Side-chain swaps in a nanobody against a probable nicotinate-nucleotide adenylyltransferase

The starting design was a 124-residue nanobody that sat with its CDR2 and CDR3 loops against a helix of the target, a probable nicotinate-nucleotide adenylyltransferase from Pseudomonadota. All structures and binding outcomes here were computed predictions, and none was measured experimentally.

Target sequence: MKIGILGGTFDPPHIGHLNISLEAIKKFQLNKVIWLITKKNPLKKKNSMDDVFHRIKLCNEFVKKNKNIIKIQYTEEKTGSNFLFDNIGYIIKKSVNHNYYFIMGADSFVKFNQWKKYNEILNKLSIIVINRPEFSIKSLNSIAAKKLEKYKSLNLVSKDKQHRWYFLSTKGMNVSSSKIKKTVNAN

Starting binder: EVQLLESGGGEVQPGGSLRLSCAASGFTFSTSNMSWYRQAPGKQREWVSIILLLDITFYAESVKGRFTISRDNAKNTLYLQMSSLRAEDTAVYYCAVIPFRTSAPLPNPKVDYWGQGTLVTVKP

Predicted structure:
């Protein structure tokens, strides 16, 4: 099977999380996407397991009609780590004979080189970078993009076991820019 | 230029049915999040339903089981099939485009563009 992993706080879950997941499912023919819940930003004082359980409940309610394609997981208690590298490794190790894809936004990819063992993550799974218009240039010129350039692929079908990273252009509307231009010209 | 033109509104008896249409142009319809909103007289505009990629749908609690959102990508047309209509469903209904990467939670997603609206009146 082909399985996506989307990491995030999901606090609360929203349409953006689902849209990224659905785009990856459509383009890569994924069977499902795991929403891997992380603890909140360390800048917040509240970092309780009750808060994590609440976010799990919110996610399950949000996706209740789509549980065949979206699965909710929290693994940091089992791994003893809050790094995505370690928790992704745990998920892959527990399930055999699957092709895994890490799903992330282009905004996160700009700073991907700051993640624990970012240059080793392709030893575990492929990466799907979902474009945002304002991050296209920044993400493609990022430190991670340059370091991992030889693993970049335009082909969505792999003929070998080498993990790749993929950049997906979104066909999102840039209608706000057009509206702003018309308003400025009218003034 | 984005255009959204709603139609299919009118008067209906309680328990009746209507089908609203929204003809869309000026953007990539098939990959957009499309939504219906409504505004009753003297009330704030409220979210009704949304359809996402792969035709994943969500509904406001007040309309669940009675309303069905759908679309025809070949015709660039969004639909709202309304059944078991009640007096409180009387409103101007608006077609809307929702940003792909919105972080706003339901029921209040951010709106990029609004249609002109179509009036639905359910007789007392």
């Amino acid at each position: 099977m082909k399985i996506g992993i989307l990491g995030g706080t999901f606090d609360p879950p929203h349409i953006g999380h689902l849209n990224i997941s659905l785009e990856a499912i459509k383009k890569f023919q994924l069977n499902k996407v795991i929403w891997l819940i992380t603890k909140k930003n360390p800048l917040k004082k509240k970092n309780s397991m009750d808060d994590v359980f609440h976010r799990i409940k919110l996610c399950n309610e949000f996706v209740k009609k789509n549980k065949n394609i979206i699965k909710i997981q929290y693994t940091e208690e089992k791994t003893g780590s809050n790094f995505l590298f370690d928790n992704i490794g745990y998920i892959i190790k527990k399930s055999v004979n699957h092709n895994y894809y890490f799903i992330m936004g282009a905004d996160s990819f700009v700073k991907f080189n700051q993640w624990k063992k970012y240059n080793e993550i392709l030893n575990k799974l492929s990466i799907i970078v979902i474009n945002r218009p304002e991050f296209s240039i920044k993400s493609l010129n990022s430190i991670a993009a340059k370091k991992l350039e030889k693993y970049k692929s335009l082909n969505l079908v792999s003929k070998d076991k080498q993990h790749r990273w993929y950049f997906l252009s979104t066909k999102g509307m840039n209608v706000s820019s057009s509206k702003i231009k018309k308003t400025v010209n009218a003034n | 230029e984005v255009q959204l033109l709603e139609s299919g509104g009118g008067e209906v008896q309680p328990g009746g049915s209507l089908r609203l249409s929204c003809a869309a142009s000026g953007f990539t319809f098939s990959t957009s999040n499309m939504s219906w909103y409504r505004q009753a007289p003297g009330k704030q505009r409220e979210w009704v339903s949304i359809i996402l990629l792969l035709d994943i749908t969500f509904y406001a609690e007040s309309v669940k089981g009675r309303f069905t959102i759908s679309r025809d990508n070949a015709k660039n047309t969004l639909y709202l099939q309304m059944s078991s209509l009640r007096a409180e469903d009387t409103a101007v209904y608006y077609c809307a485009v929702i940003p792909f990467r919105t972080s706003a939670p339901l029921p209040n997603p951010k709106v990029d563009y609004w249609g002109q609206g179509t009036l639905v009146t359910v007789k007392p």

Numbering runs sequentially along each chain and follows no antibody scheme. In CDR2, binder L52, L53, I56 and F58 covered a largely hydrophobic patch around target I15, L18, L22 and F62. In CDR3, binder F100 lay against target N19 and E23, binder R101 reached target I20 and R132, and binder T102 and S103 sat at the start of the helix, around target H14 to G16. Each variant was compared with the baseline, meaning the best design up to that point.

1. S103V replaced a CDR3 serine that rested against target H14. The swap seemed, in the prediction, highly unfavorable to binding, and the baseline stood. The variant could not be placed reliably on the target. Valine is branched and has no hydroxyl, so it may have fitted poorly in a close, polar spot.

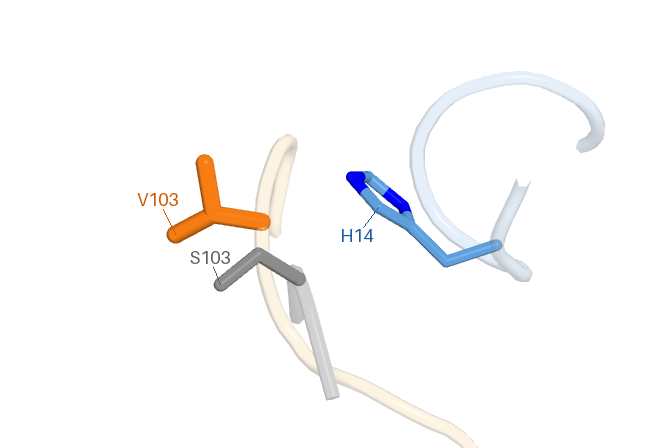
S103V beside target H14, with the old side chain in gray, the new one in orange and the target in blue. Dashes in these pictures mark polar contacts in a single prediction; the description keeps to bonds found in a majority of the models.

2. P109L changed a CDR3 proline that touched target I15. This variant's predicted binding was stronger than the baseline's, and it became the new baseline. Leucine still met target I15, while binder R101 gained a contact with target I130. The longer aliphatic side chain may have suited the isoleucine better, or removing proline may have let the loop settle differently.

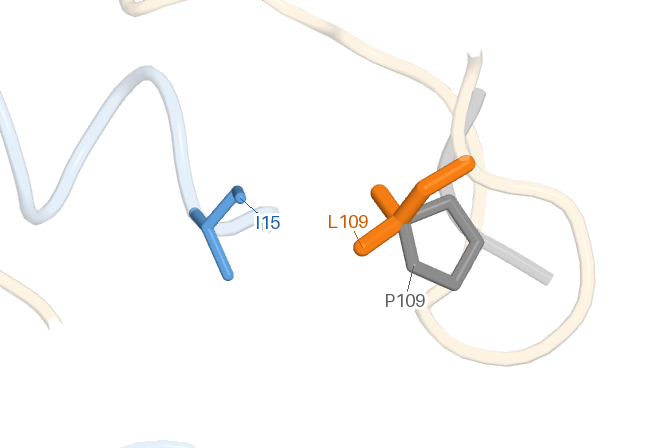
P109L beside target I15.

3. R101V removed a CDR3 arginine that lay against target I20, I130 and R132 and hydrogen-bonded to the backbone of target I130 and N131. It yielded a binder predicted to grip less firmly, so arginine stayed. The binder shifted, leaving valine against target R132 and P133. A short nonpolar side chain cannot supply those hydrogen bonds, which probably contributed to the loss.

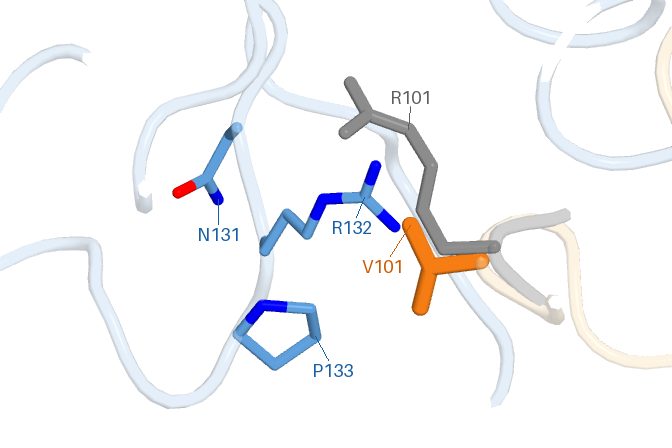
R101V with target N131, R132 and P133, the old binder laid onto the new pose.

4. T31S trimmed a CDR1 threonine that had no lasting contact with the target. With this swap made, the binder was expected to bind about equally well, and the baseline was retained. Serine made no lasting contact either, suggesting that the missing methyl group had been doing little.

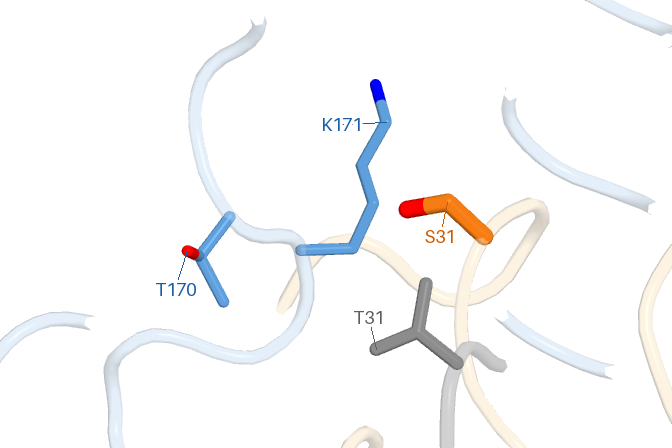
T31S near target T170 and K171.

5. P99Y put tyrosine in place of a CDR3 proline that did not consistently touch the target. The variant was predicted to show far weaker binding and was set aside. No dependable bound arrangement emerged. Lost proline contacts could not explain this, but the large ring may have disturbed the loop just before its binding residues.

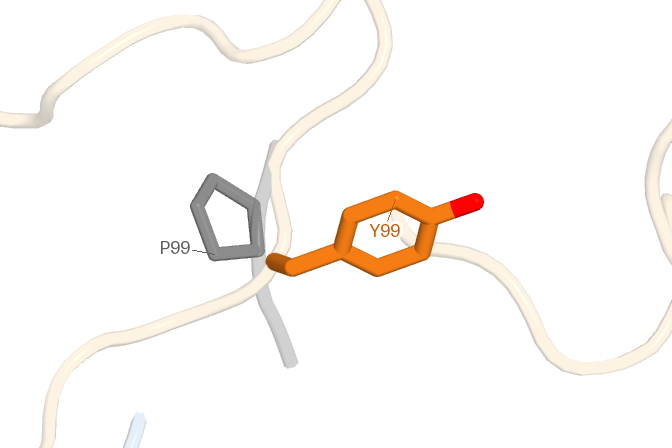
P99Y laid onto the earlier design's pose, with no target residue close enough to draw.

6. N33Q lengthened a CDR1 asparagine that, in the baseline, only grazed target N19. The prediction flagged it as probably much looser, and asparagine stayed. Glutamine hydrogen-bonded to target N19, but binder F100 lost its contact with target E23. The extra methylene may have secured that bond at the expense of CDR3's fit, so a new hydrogen bond need not be a net gain.

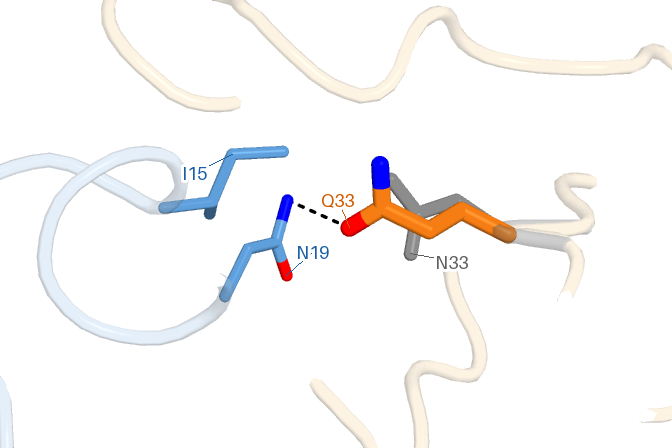
N33Q with target I15 and N19, the old binder laid onto the new pose.

7. F100H exchanged a CDR3 phenylalanine that contacted target N19, E23 and T170 and made a backbone hydrogen bond to that same N19. The swap appeared inconsequential for modelled binding and was not carried forward. Histidine kept the backbone bond, and it both touched and hydrogen-bonded to target E23. The added polar interaction plausibly offset the reduced packing.

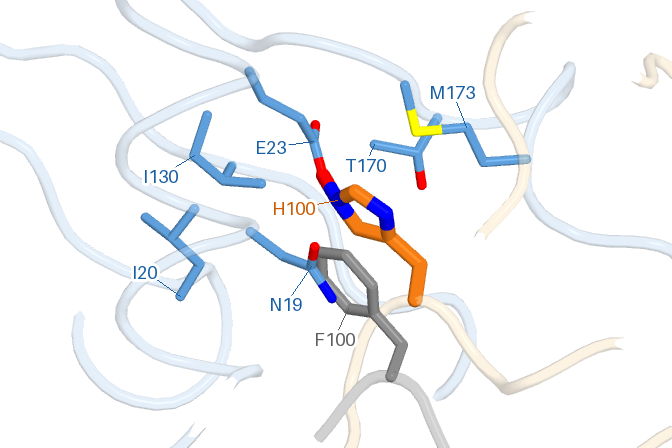
F100H among target N19, I20, E23, I130, T170 and M173.

8. L109Y replaced the CDR3 leucine that leaned on target I15. Computed binding for this variant was far weaker than the baseline's, so leucine remained. There was no trustworthy pose from which to read new contacts. Since proline and leucine were both accommodated, the site probably lacked room for a long aromatic side chain with a polar tip.

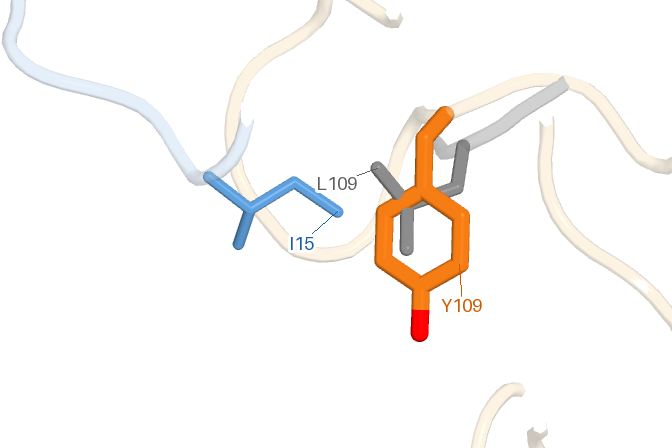
L109Y beside target I15, the variant laid onto the earlier design's pose.

9. L54T altered a CDR2 leucine that lightly brushed target L22 and I25. The resulting binder was predicted to hold the target much less firmly and was dropped. It found no convincing position on the target. Such faint contacts hardly explained so large a loss, although the shorter, more polar threonine might have covered the hydrophobic edge poorly or changed the loop's shape.

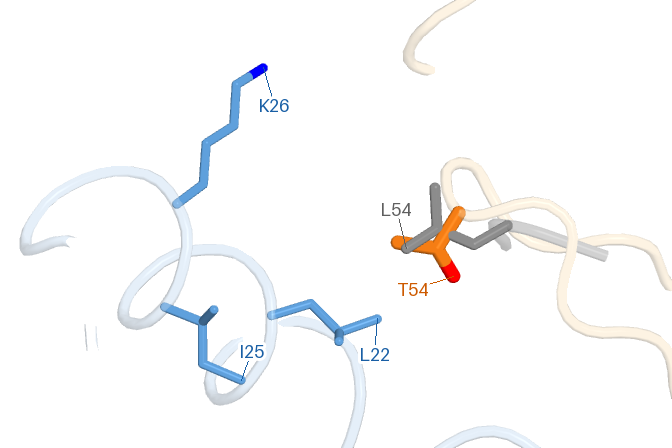
L54T near target L22, I25 and K26.

10. T102M replaced a CDR3 threonine that touched target I15 and made backbone hydrogen bonds with target H14 and G16. With methionine there, the binder was expected to bind worse, and the baseline held. Methionine contacted target I15, G16 and N19 in a shifted pose, without those hydrogen bonds. Binder R101 gained target N131, but binder F100, S103 and L109 lost their packing against target N19, H14 and I15, respectively. The longer side chain likely pushed the loop out of its seat.

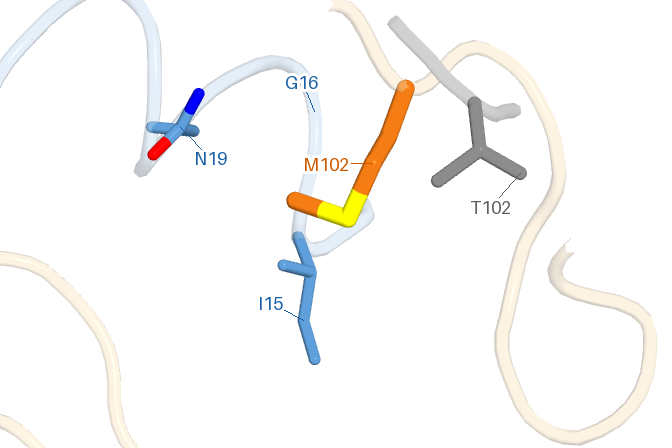
T102M with target I15, G16 and N19.

11. F100R put arginine in place of the CDR3 phenylalanine that lay against target N19, E23 and T170. The variant showed stronger predicted binding and became the baseline, now carrying P109L+F100R. The pose shifted, and arginine retained only the backbone hydrogen bond to target N19. Binder L53 gained contact with target K26, while binder R101 left target I130 and formed a salt bridge with target E23. The benefit may have come from this rearrangement, which paired a positive charge with the acidic side chain.

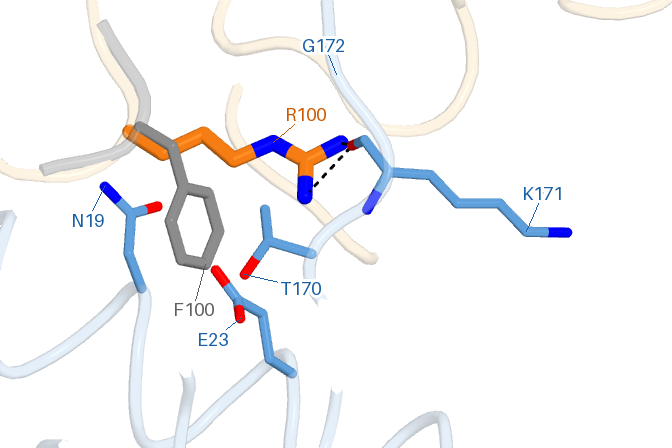
F100R with target N19, E23, T170, K171 and G172, the old binder laid onto the new pose.

12. V97R changed a valine at the base of CDR3 that had no persistent target contact. It was flagged as probably indistinguishable from the baseline in predicted binding, and valine was kept. The pose moved, but arginine found no regular partner on the target, which may be why its charge added nothing.

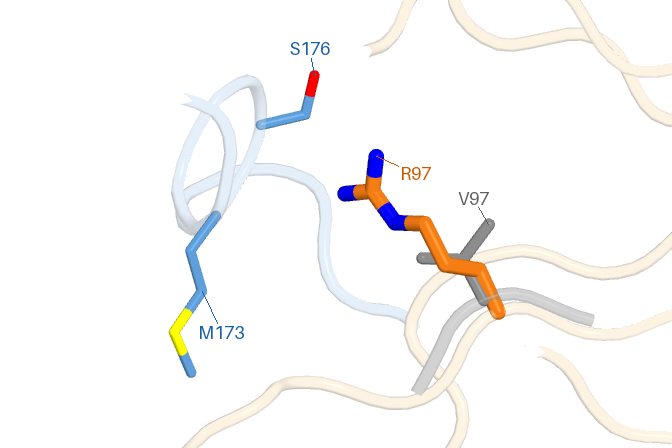
V97R near target M173 and S176.

13. R101N shortened the CDR3 arginine that now formed a salt bridge with target E23 and a hydrogen bond to the backbone of target N131. The swap seemed unfavorable to computed binding and was not kept. Asparagine touched and hydrogen-bonded to target R132, and binder T28 gained contact with target G172. As with valine, the new contacts apparently could not make up for arginine's reach and charge.

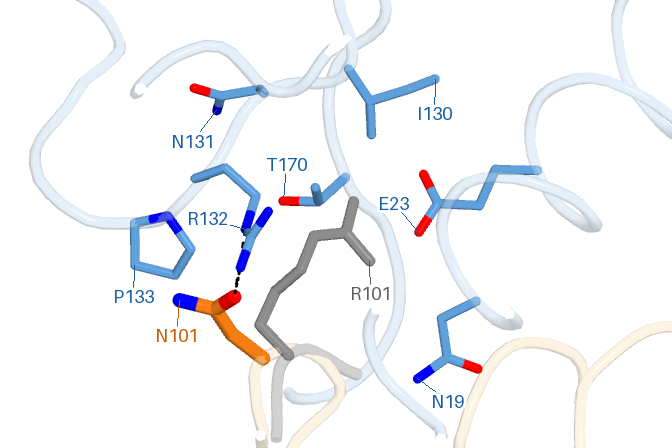
R101N among target N19, E23, I130, N131, R132, P133 and T170.

14. P99G removed the ring of a CDR3 proline that by now just skimmed target N19. This variant's predicted binding was on par with the baseline's, and proline stayed. Glycine made no stable target contact. Although the baseline had changed since P99Y, the comparison suggested that tyrosine's bulk had mattered more than the loss of proline's rigidity.

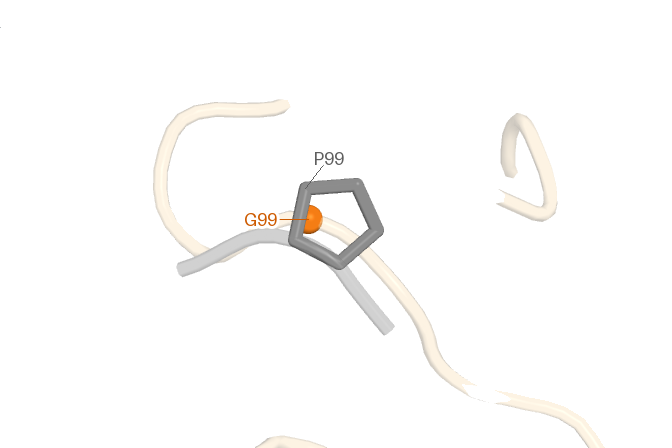
P99G, with no target residue close enough to draw.

15. I50F enlarged a CDR2 isoleucine in marginal contact with target I15. It gave a binder modelled to grip far less firmly, and the baseline was unchanged. No reliable complex was obtained. The rigid ring may have crowded target I15 or neighboring binder side chains.

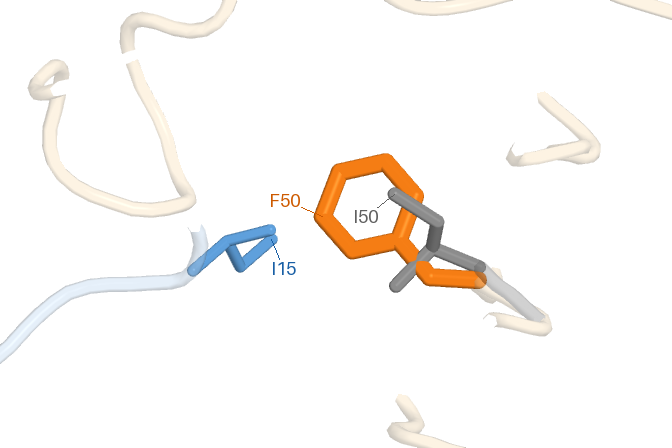
I50F beside target I15.

16. L53Y replaced a CDR2 leucine nestled against target L22, E23 and K26. Once this swap was made, the binder was predicted to bind far worse, so leucine was retained. The variant's placement was too uncertain to assign contacts. Leucine probably matched target L22 and the aliphatic stems of the two charged residues in a way that the larger, flat tyrosine could not.

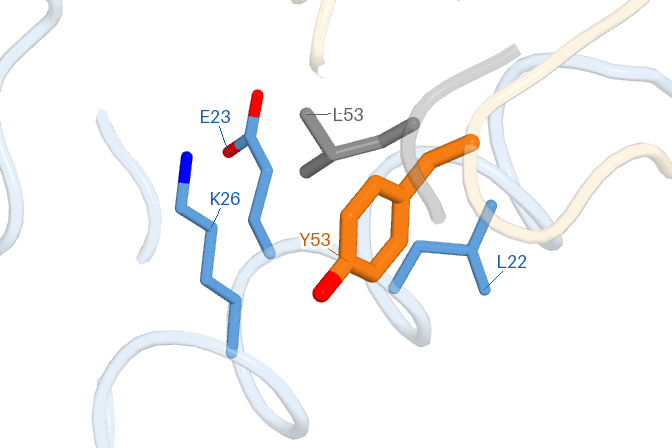
L53Y with target L22, E23 and K26.

17. T102N exchanged the CDR3 threonine that touched target I15 and shared a backbone-to-backbone hydrogen bond with target G16. The variant was expected to show stronger binding and became the baseline. Asparagine preserved both interactions, and binder T31 gained a hydrogen bond to the backbone of target K171. Unlike methionine, a compact polar residue apparently kept the loop seated, though the unchanged local contacts did not explain its advantage over threonine.

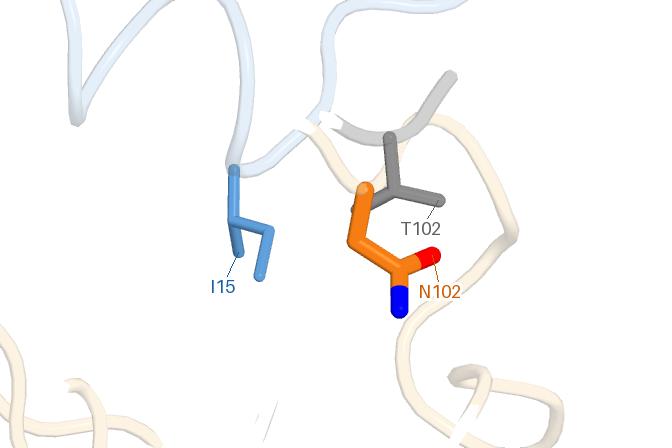
T102N beside target I15.

The best design overall was P109L+F100R+T102N. Its predicted binding was far better than that of the start, and its interface was modelled with moderate confidence.

Final binder: EVQLLESGGGEVQPGGSLRLSCAASGFTFSTSNMSWYRQAPGKQREWVSIILLLDITFYAESVKGRFTISRDNAKNTLYLQMSSLRAEDTAVYYCAVIPRRNSAPLPNLKVDYWGQGTLVTVKP

In the final model, binder R100 formed the salt bridge with target E23, touched target T170 and hydrogen-bonded to the backbone of target K171. Binder R101 bonded to the backbone of target N131, despite lying near the like charge of target R132. Binder V2, F27, V97 and Y113 gathered around target M173.

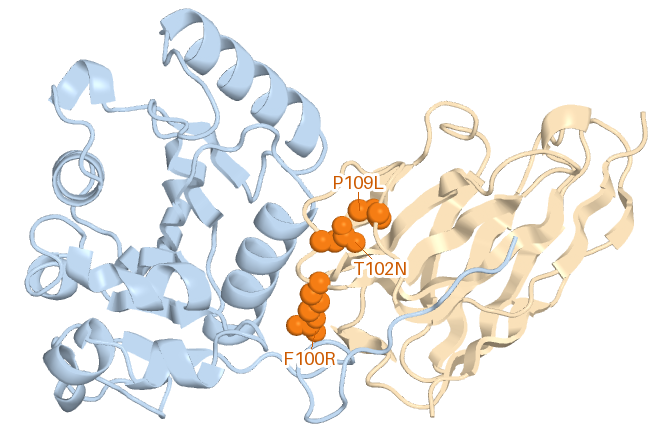
The whole final complex, with the target in pale blue, the binder in pale orange and the side chains that differ from the start as orange spheres.

Taken together, the predictions favored a binder that met the hydrophobic side of the target helix with medium-sized aliphatic residues: isoleucine at binder position 50 and leucine at 53, 54 and 109. Binder L52, I56 and F58 also covered this surface but were never varied. In CDR3, the predictions favored arginine at 100 and 101, within reach of target E23 and exposed target backbone, followed by compact polar residues at the start of the helix, asparagine at 102 and serine at 103.

The predictions disfavored aromatic bulk at binder positions 50, 53, 99 and 109, glutamine at 33, methionine at 102, shorter side chains at 54 and 101, and valine at 103. They were indifferent to T31S, V97R, P99G and F100H. Above all, they favored side chains that left CDR3 seated against target H14, I15, G16 and N19 while presenting a positive charge to target E23.